# Mutating a nanobody against a YggL family protein

The starting design is a 124-residue nanobody that sits across the strands of a YggL family protein from Uliginosibacterium sp. and reaches the loop at its C-terminus. All structures and outcomes here are computed, not measured, with each effect based on how a structure prediction model scores the interface.

Target sequence: METTKVSRNRVRRLNTRQRKKLYLGEFQELLFELRVEFRTPLEAGAYYQVWDPLILFIEARGLAVAGLGGRFPLAATDGLIFAANRGSPTDADRAAVLAWLEARPEVLSVAAGEFTDAWHGEGGL

Starting nanobody: QVQLVESGGGLVQPGGSLRLSCAASGFTSSIKVMAWFRQAPGKEREGVSWLYVEINRGTYVDSVKDRFTISRHNANNTVYLQMNMLKPEDTAIYYCAAKEGFFNSLEKESYTYWGQGTQVTVSS

In silico complex, binder last:
Amino acid sequence: METTKVSRNRVRRLNTRQRKKLYLGEFQELLFELRVEFRTPLEAGAYYQVWDPLILFIEARGLAVAGLGGRFPLAATDGLIFAANRGSPTDADRAAVLAWLEARPEVLSVAAGEFTDAWHGEGGL
Amino acid sequence: QVQLVESGGGLVQPGGSLRLSCAASGFTSSIKVMAWFRQAPGKEREGVSWLYVEINRGTYVDSVKDRFTISRHNANNTVYLQMNMLKPEDTAIYYCAAKEGFFNSLEKESYTYWGQGTQVTVSS
């Protein structure tokens, strides 16, 4: 399966249907990286008490996650946050995820990455 | 053990194209990101492109995003870097890298596994 690379000059000539099919312009999809560190390494049971509500929170915002696992006892984890359907996380979404996690007593620190284009690379076209 | 072997480097004229390959052996589901870095003479090794394996999506630094494409063949765990419209400033040793986490994919320090590199020279 190939991924088609589209130049900025070509994007200017594409119609709406072509841009939607290639995830370009107004149909750009962004993602961000997320890292969570815990105050003490968590065994599976304790981790799932954090993970289950986190996933519900993320999904309620129309977002999806990849990753957020690892080997127990889990001292840290990371993953990707992106829109569940067409679209992108917003600045408000990223802030909300960070704030939610920072409020967990188990969490020592949280870091989020910059938005990157999920299809066409850093900063989009 | 994860081992990465790059190939496809060479000498090319400005405006030309090359396709780099990175063959991964010992690949496990714990590998989350595969990436290309490059190092020009006298400069620090810098990120070029990386691919999130689980979602099969690639990203790029600004200087190459119009010209380079990262892709992956699922069947043979090979990652490619198609480099078009090559410029003299693209001259460098290109390294394939892989890591077990998602975070800090631009930072070379986050990567555990490295290939030996392949030379790309863009010169008239």
């Amino acid at each position: 399966m190939e991924t088609t690379k589209v130049s900025r000059n070509r994007v200017r000539r594409l119609n709406t249907r072509q841009r939607k099919k290639l995830y370009l312009g107004e149909f750009q999809e962004l993602l961000f990286e997320l890292r969570v560190e815990f105050r003490t390494p968590l065994e599976a049971g304790a981790y799932y008490q954090v993970w289950d509500p986190l996933i519900l929170f993320i999904e309620a915002r129309g977002l999806a996650v990849a990753g957020l696992g690892g080997r127990f006892p889990l001292a840290a984890t990371d993953g990707l946050i992106f829109a569940a359907n067409r679209g992108s996380p917003t600045d408000a979404d990223r802030a909300a995820v960070l704030a939610w996690l920072e409020a967990r007593p188990e969490v020592l620190s949280v870091a989020a990455g910059e938005f990157t284009d999920a299809w066409h690379g850093e900063g989009g076209l | 053990q994860v081992q990465l072997v790059e190939s496809g480097g060479g000498l090319v004229q400005p405006g030309g194209s090359l396709r780099l390959s990175c063959a991964a052996s010992g690949f496990t589901s714990s590998i989350k990101v595969m990436a290309w870095f490059r190092q020009a003479p006298g400069k620090e090794r810098e990120g070029v492109s990386w691919l999130y394996v689980e979602i099969n999506r690639g990203t790029y630094v600004d200087s190459v995003k119009d010209r380079f494409t990262i892709s992956r063949h699922n069947a043979n765990n090979t990652v490619y870097l198609q480099m078009n419209m090559l410029k003299p400033e693209d001259t460098a040793i290109y390294y394939c890298a892989a890591k077990e986490g998602f975070f800090n994919s631009l930072e070379k320090e986050s990567y555990t596994y490295w290939g030996q590199g392949t030379q790309v020279t863009v010169s008239s």

Numbering runs sequentially along each chain, not by an antibody scheme. In the nanobody's CDR3 loop, Phe102 and Phe103 lie on the target's strands, while Asn104 and Ser105 hydrogen-bond to target Glu33. In CDR2, Tyr52 and Ile55 both rest on target Leu80. Binder Arg57, Thr59 and the framework residue Tyr60 meet the target's C-terminal loop.

Each mutant is made from the best nanobody so far, called the reference, and compared with it.

## Tyrosine 52 to asparagine, phenylalanine 102 to leucine, phenylalanine 103 to serine

Tyr52 touches target Leu31, Glu33 and Leu80, and both phenylalanines lie against target Asp78 and its neighbours. The calculation strongly disfavors this mutant, and no reliable binding pose emerges. Losing three aromatic rings probably removes much of the packing, though their contributions cannot be separated here.

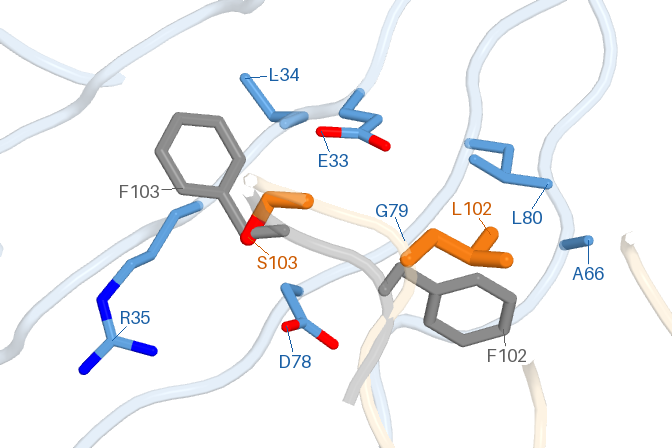
Phenylalanine 103 to serine and phenylalanine 102 to leucine are overlaid on the reference pose, with old side chains gray, new ones orange, and target residues including Glu33, Asp78 and Leu80 blue. Here and below, any dashes link polar atoms that lie close in one sampled model; a bond that most other predictions lack is treated as absent in the text.

## Phenylalanine 102 to lysine

Phe102 covers target Gly67, Asp78, Gly79 and Leu80. Lysine is predicted to be very damaging, leaving the nanobody without a dependable placement. Glycines expose the backbone of a protein, and a flat ring likely covers such a patch better than a flexible, charged chain.

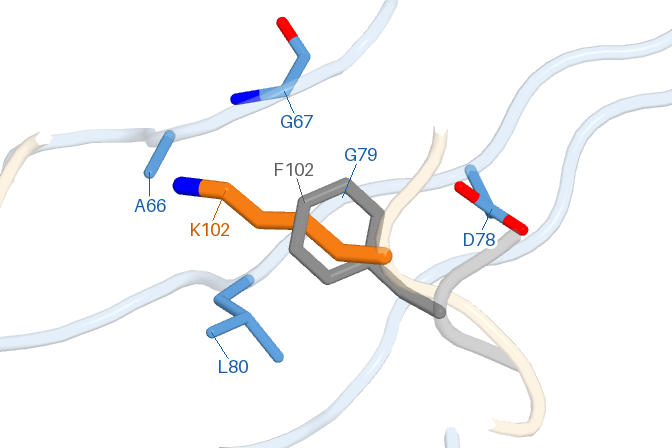
Phenylalanine 102 to lysine is shown with target Gly67, Asp78, Gly79 and Leu80.

## Glutamate 54 to glutamine, phenylalanine 103 to methionine, serine 105 to aspartate

Glu54 grazes target Ala66 and Gly67, Phe103 lies across the strands, and Ser105 hydrogen-bonds to target Glu33. The predicted effect is strongly negative, with no convincing complex. Aspartate may repel target Glu33 and methionine may replace the ring poorly, but neither is tested alone.

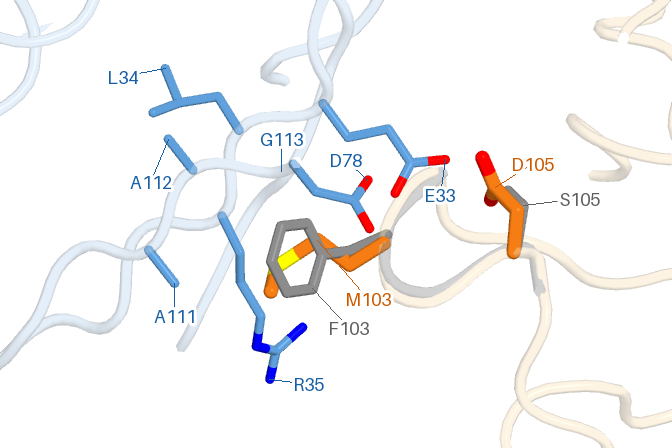
Phenylalanine 103 to methionine and serine 105 to aspartate are overlaid on the reference pose near target Glu33, Arg35 and Asp78.

## Phenylalanine 103 to arginine

Phe103 nestles among target Glu33, Leu34, Arg35, Asp78, Ala111 and Ala112. Arginine is heavily disfavored, and the pose becomes uncertain. Despite its acidic residues, this site seems to suit a ring lying against the nonpolar parts of its side chains.

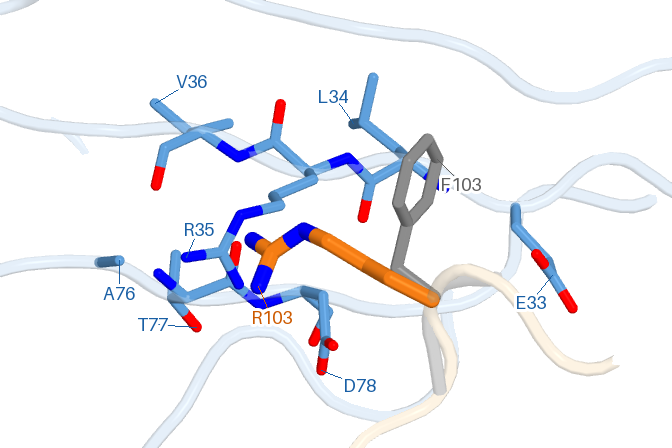
Phenylalanine 103 to arginine is placed on the reference pose beside target Glu33, Arg35 and Asp78.

## Serine 29 to aspartate, methionine 34 to valine, glycine 58 to isoleucine

Ser29 and Met34 in CDR1 make no lasting contact, while Gly58 in CDR2 skims the target loop from Asp117 to Gly121. This mutant is favored by the calculation and becomes the reference, carrying all three mutations forward.

The pose shifts, and Ile58 rests against target Trp119 and Gly121. Backbone hydrogen bonds now join Ile58 to target Trp119 and binder Asn56 to target Gly121, although binder Tyr52 loses its contact with target Glu33. Replacing flexible glycine with a branched residue may steady CDR2 for this backbone pairing. Asp29 and Val34 still lack regular contacts but could contribute indirectly.

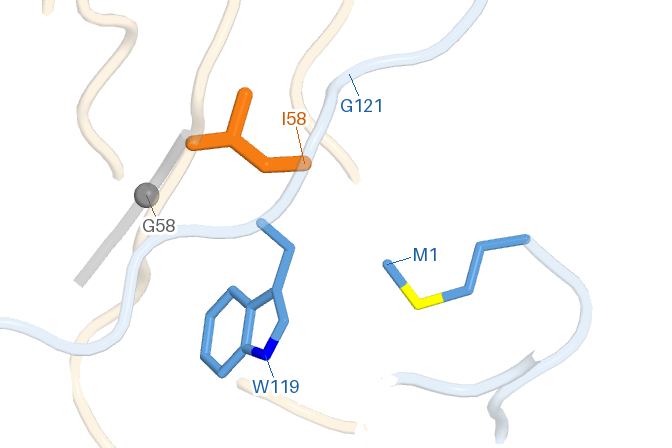
Glycine 58 to isoleucine is shown with target Met1, Trp119 and Gly121.

## Phenylalanine 103 to glutamine

In the new reference, Phe103 keeps its seat by target Arg35 and Ala111. Glutamine has a large negative predicted effect. The nanobody docks differently, with Gln103 against target Trp51, suggesting that a polar amide cannot hold the original site.

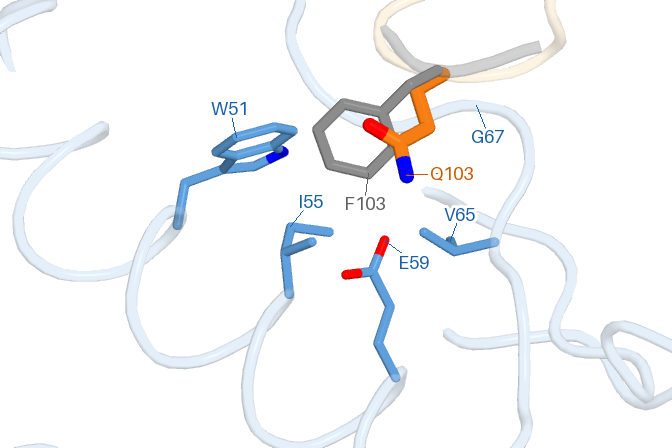
Phenylalanine 103 to glutamine appears near target Trp51 and Val65, with the reference laid onto the new pose.

## Isoleucine 55 to leucine

Binder Ile55 leans on target Leu80 and Phe82. Leucine is predicted to be highly damaging, and no trustworthy pose is found. The two side chains match in size and are both hydrophobic, so the position of the branch may matter for fit or loop shape.

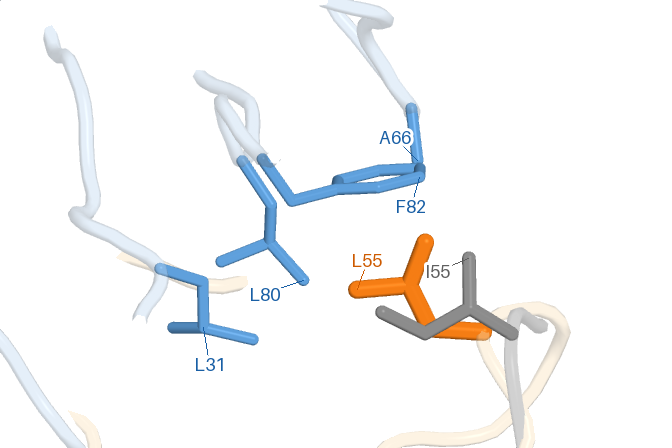
Isoleucine 55 to leucine is overlaid on the reference pose beside target Leu31, Leu80 and Phe82.

## Phenylalanine 103 to tyrosine

The Phe103 site includes target Leu34, Ala111 and Ala112. The calculation sharply disfavors tyrosine. In a different pose, Tyr103 touches target Trp51, Ile55 and Val65 and hydrogen-bonds to target Glu59. The original site may lack room or a partner for the added hydroxyl.

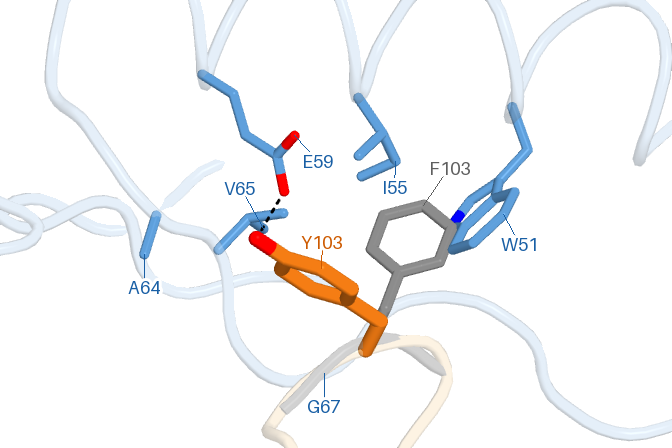
Phenylalanine 103 to tyrosine appears near target Trp51, Ile55, Glu59 and Val65, with the reference laid onto the new pose.

## Asparagine 56 to tyrosine, arginine 57 to leucine, phenylalanine 102 to tyrosine

Asn56 hydrogen-bonds to target Gly121, Arg57 contacts target Phe82, Ala118 and Trp119, and Phe102 covers the target's glycine patch. Together the mutations are predicted to be very damaging. The model settles on no clear pose, so contacts cannot show which mutation is responsible.

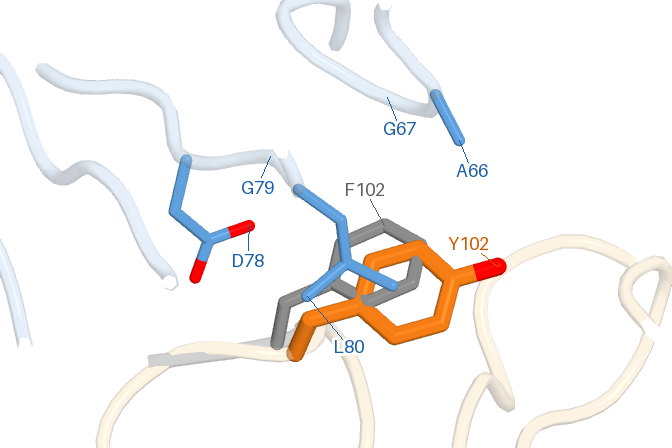
Phenylalanine 102 to tyrosine is overlaid on the reference pose at target Gly67, Gly79 and Leu80.

## Isoleucine 58 to phenylalanine

Ile58 touches target Trp119 and Gly121. Phenylalanine is predicted to be tolerated, with no clear gain, so isoleucine stays. Phe58 lies against target His120 and Gly121 and keeps the backbone bond to target Trp119. That bond may matter more than the exact shape of the side chain.

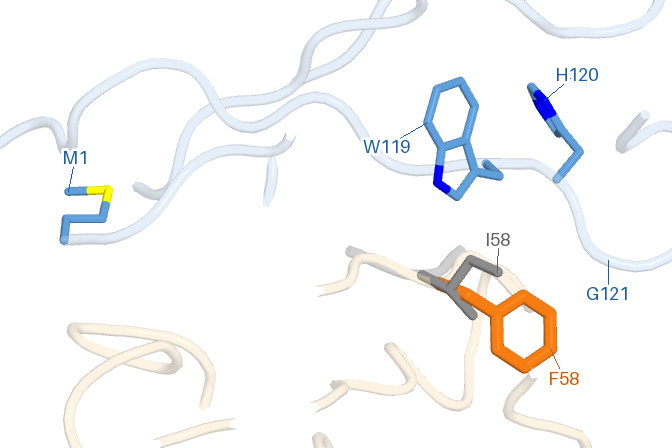
Isoleucine 58 to phenylalanine is shown with target Trp119, His120 and Gly121.

## Leucine 106 to lysine

Leu106 in CDR3 only brushes target Glu33 and Thr116. The predicted effect is positive, and this mutant becomes the reference.

Lys106 itself makes just a glancing contact with target Thr116. Elsewhere, binder Tyr52 leaves target Ala118 and regains its hydrogen bond to target Glu33, while binder Arg57 trades target Phe82 for His120. A positive charge may suit this acidic neighbourhood, but the lysine's direct contacts do not explain the gain.

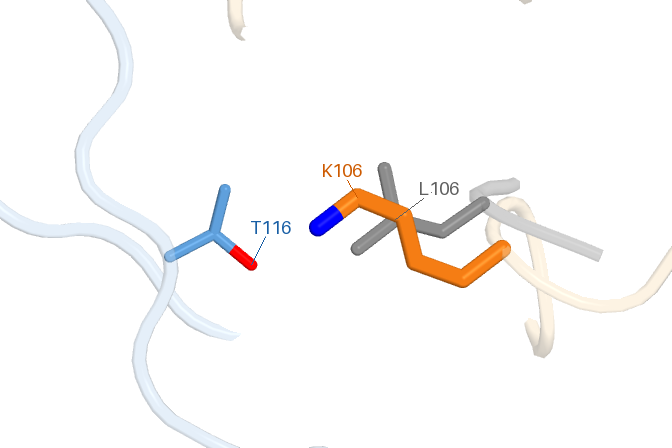
Leucine 106 to lysine is shown beside target Thr116.

## Asparagine 56 to glutamine, arginine 57 to isoleucine, phenylalanine 103 to leucine

Asn56 bonds to target Gly121, Arg57 forms a salt bridge with target Glu29, and Phe103 occupies its site on the strands. This combination is strongly disfavored. The nanobody adopts another pose, with Gln56 on target Trp119, Ile57 on target Leu31 and Leu80, and Leu103 on target Ile55 and Val65. Losing the ring, the salt bridge or both could be the cause.

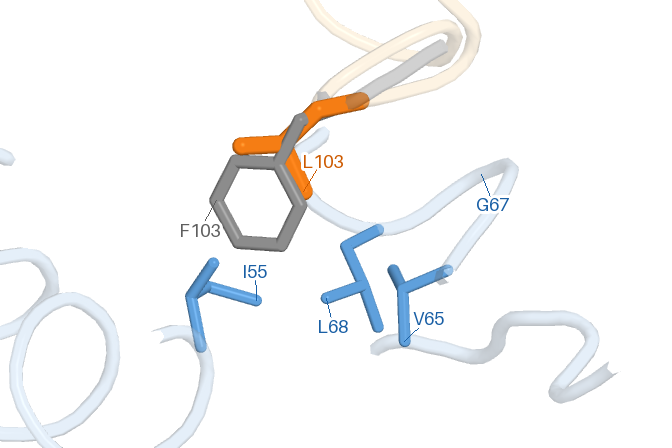
Phenylalanine 103 to leucine appears near target Ile55 and Val65, with the reference laid onto the new pose.

## Tyrosine 52 to asparagine

Tyr52 rests on target Leu31 and Leu80 and hydrogen-bonds to target Glu33. On its own, asparagine is predicted to be severely damaging, and the complex is poorly defined. The shorter amide probably cannot cover the leucines or reach the glutamate.

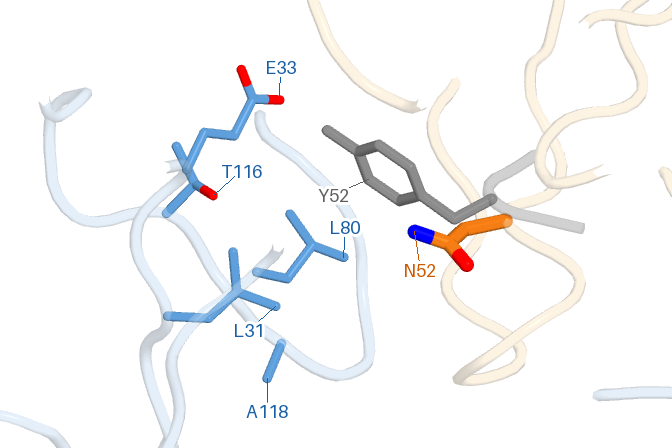
Tyrosine 52 to asparagine is shown with target Leu31, Glu33 and Leu80.

## Isoleucine 58 to alanine, phenylalanine 102 to proline, glutamate 107 to arginine

Ile58 pairs with target Trp119, Phe102 covers the glycine patch and bonds through its backbone to target Asp78, and Glu107 has no consistent partner. The predicted effect is large and negative. In a different pose, Ala58 and Pro102 hardly reach the target, while Arg107 forms a salt bridge with target Glu29. Proline, lacking both an aromatic ring and a backbone NH, is a plausible but unproven cause.

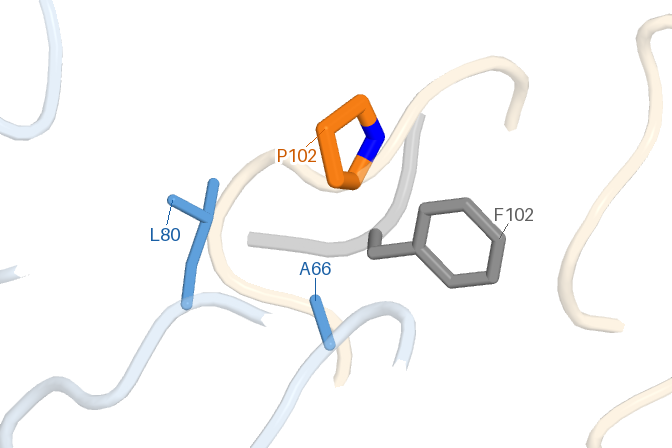
Phenylalanine 102 to proline appears near target Ala66 and Leu80, with the reference laid onto the new pose.

## Phenylalanine 102 to methionine

Phe102 still spans target Gly67 and Asp78 through Leu80. Methionine is strongly disfavored by the calculation. The pose slides, bringing Met102 onto target Ala66 and Phe82 with a backbone bond to target Gly67, and binder Asn56 loses its backbone pairing with target Gly121. Hydrophobicity alone seems insufficient here.

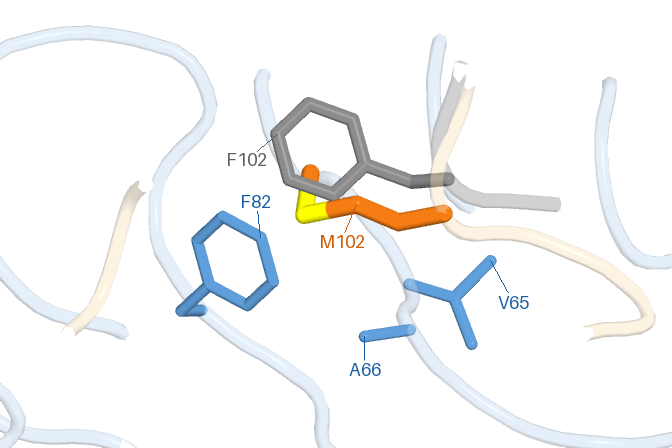
Phenylalanine 102 to methionine appears near target Val65, Ala66 and Phe82, with the reference laid onto the new pose.

## The final design

The best design combines serine 29 to aspartate, methionine 34 to valine, glycine 58 to isoleucine and leucine 106 to lysine. The calculation favors it over the start by a wide margin and models its interface with confidence.

Final nanobody: QVQLVESGGGLVQPGGSLRLSCAASGFTDSIKVVAWFRQAPGKEREGVSWLYVEINRITYVDSVKDRFTISRHNANNTVYLQMNMLKPEDTAIYYCAAKEGFFNSKEKESYTYWGQGTQVTVSS

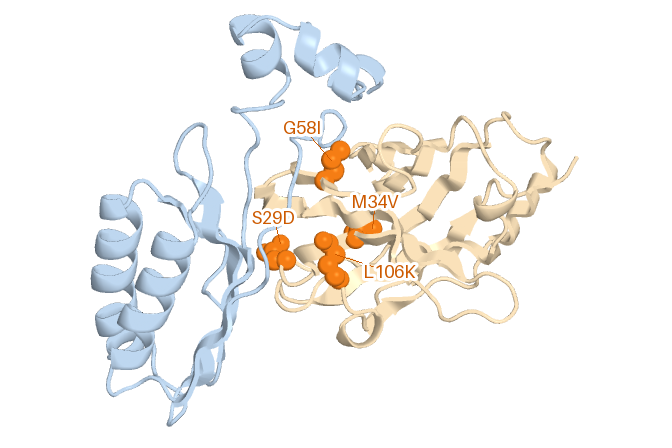
The final complex shows the target in pale blue and the nanobody in pale orange, with mutated side chains as orange spheres.

## What this target wants from a binder

The predictions favor phenylalanine at binder positions 102 and 103, one over the target's glycine patch and the other beside target Arg35 and Ala111. They also favor binder Tyr52 and Ile55 around target Leu80. Polar or charged replacements for the rings are best avoided, and even tyrosine at 103, methionine at 102 and leucine at 55 are predicted to be very damaging.

Around this core, the favored design hydrogen-bonds to target Glu33 through binder Tyr52, Asn104 and Ser105, and pairs binder Arg57 with target Glu29. Its CDR2 backbone bonds to target Trp119 and Gly121. The predicted room for change lies at the edges, where binder position 58 accepts isoleucine or phenylalanine and position 106 does better with lysine than with leucine.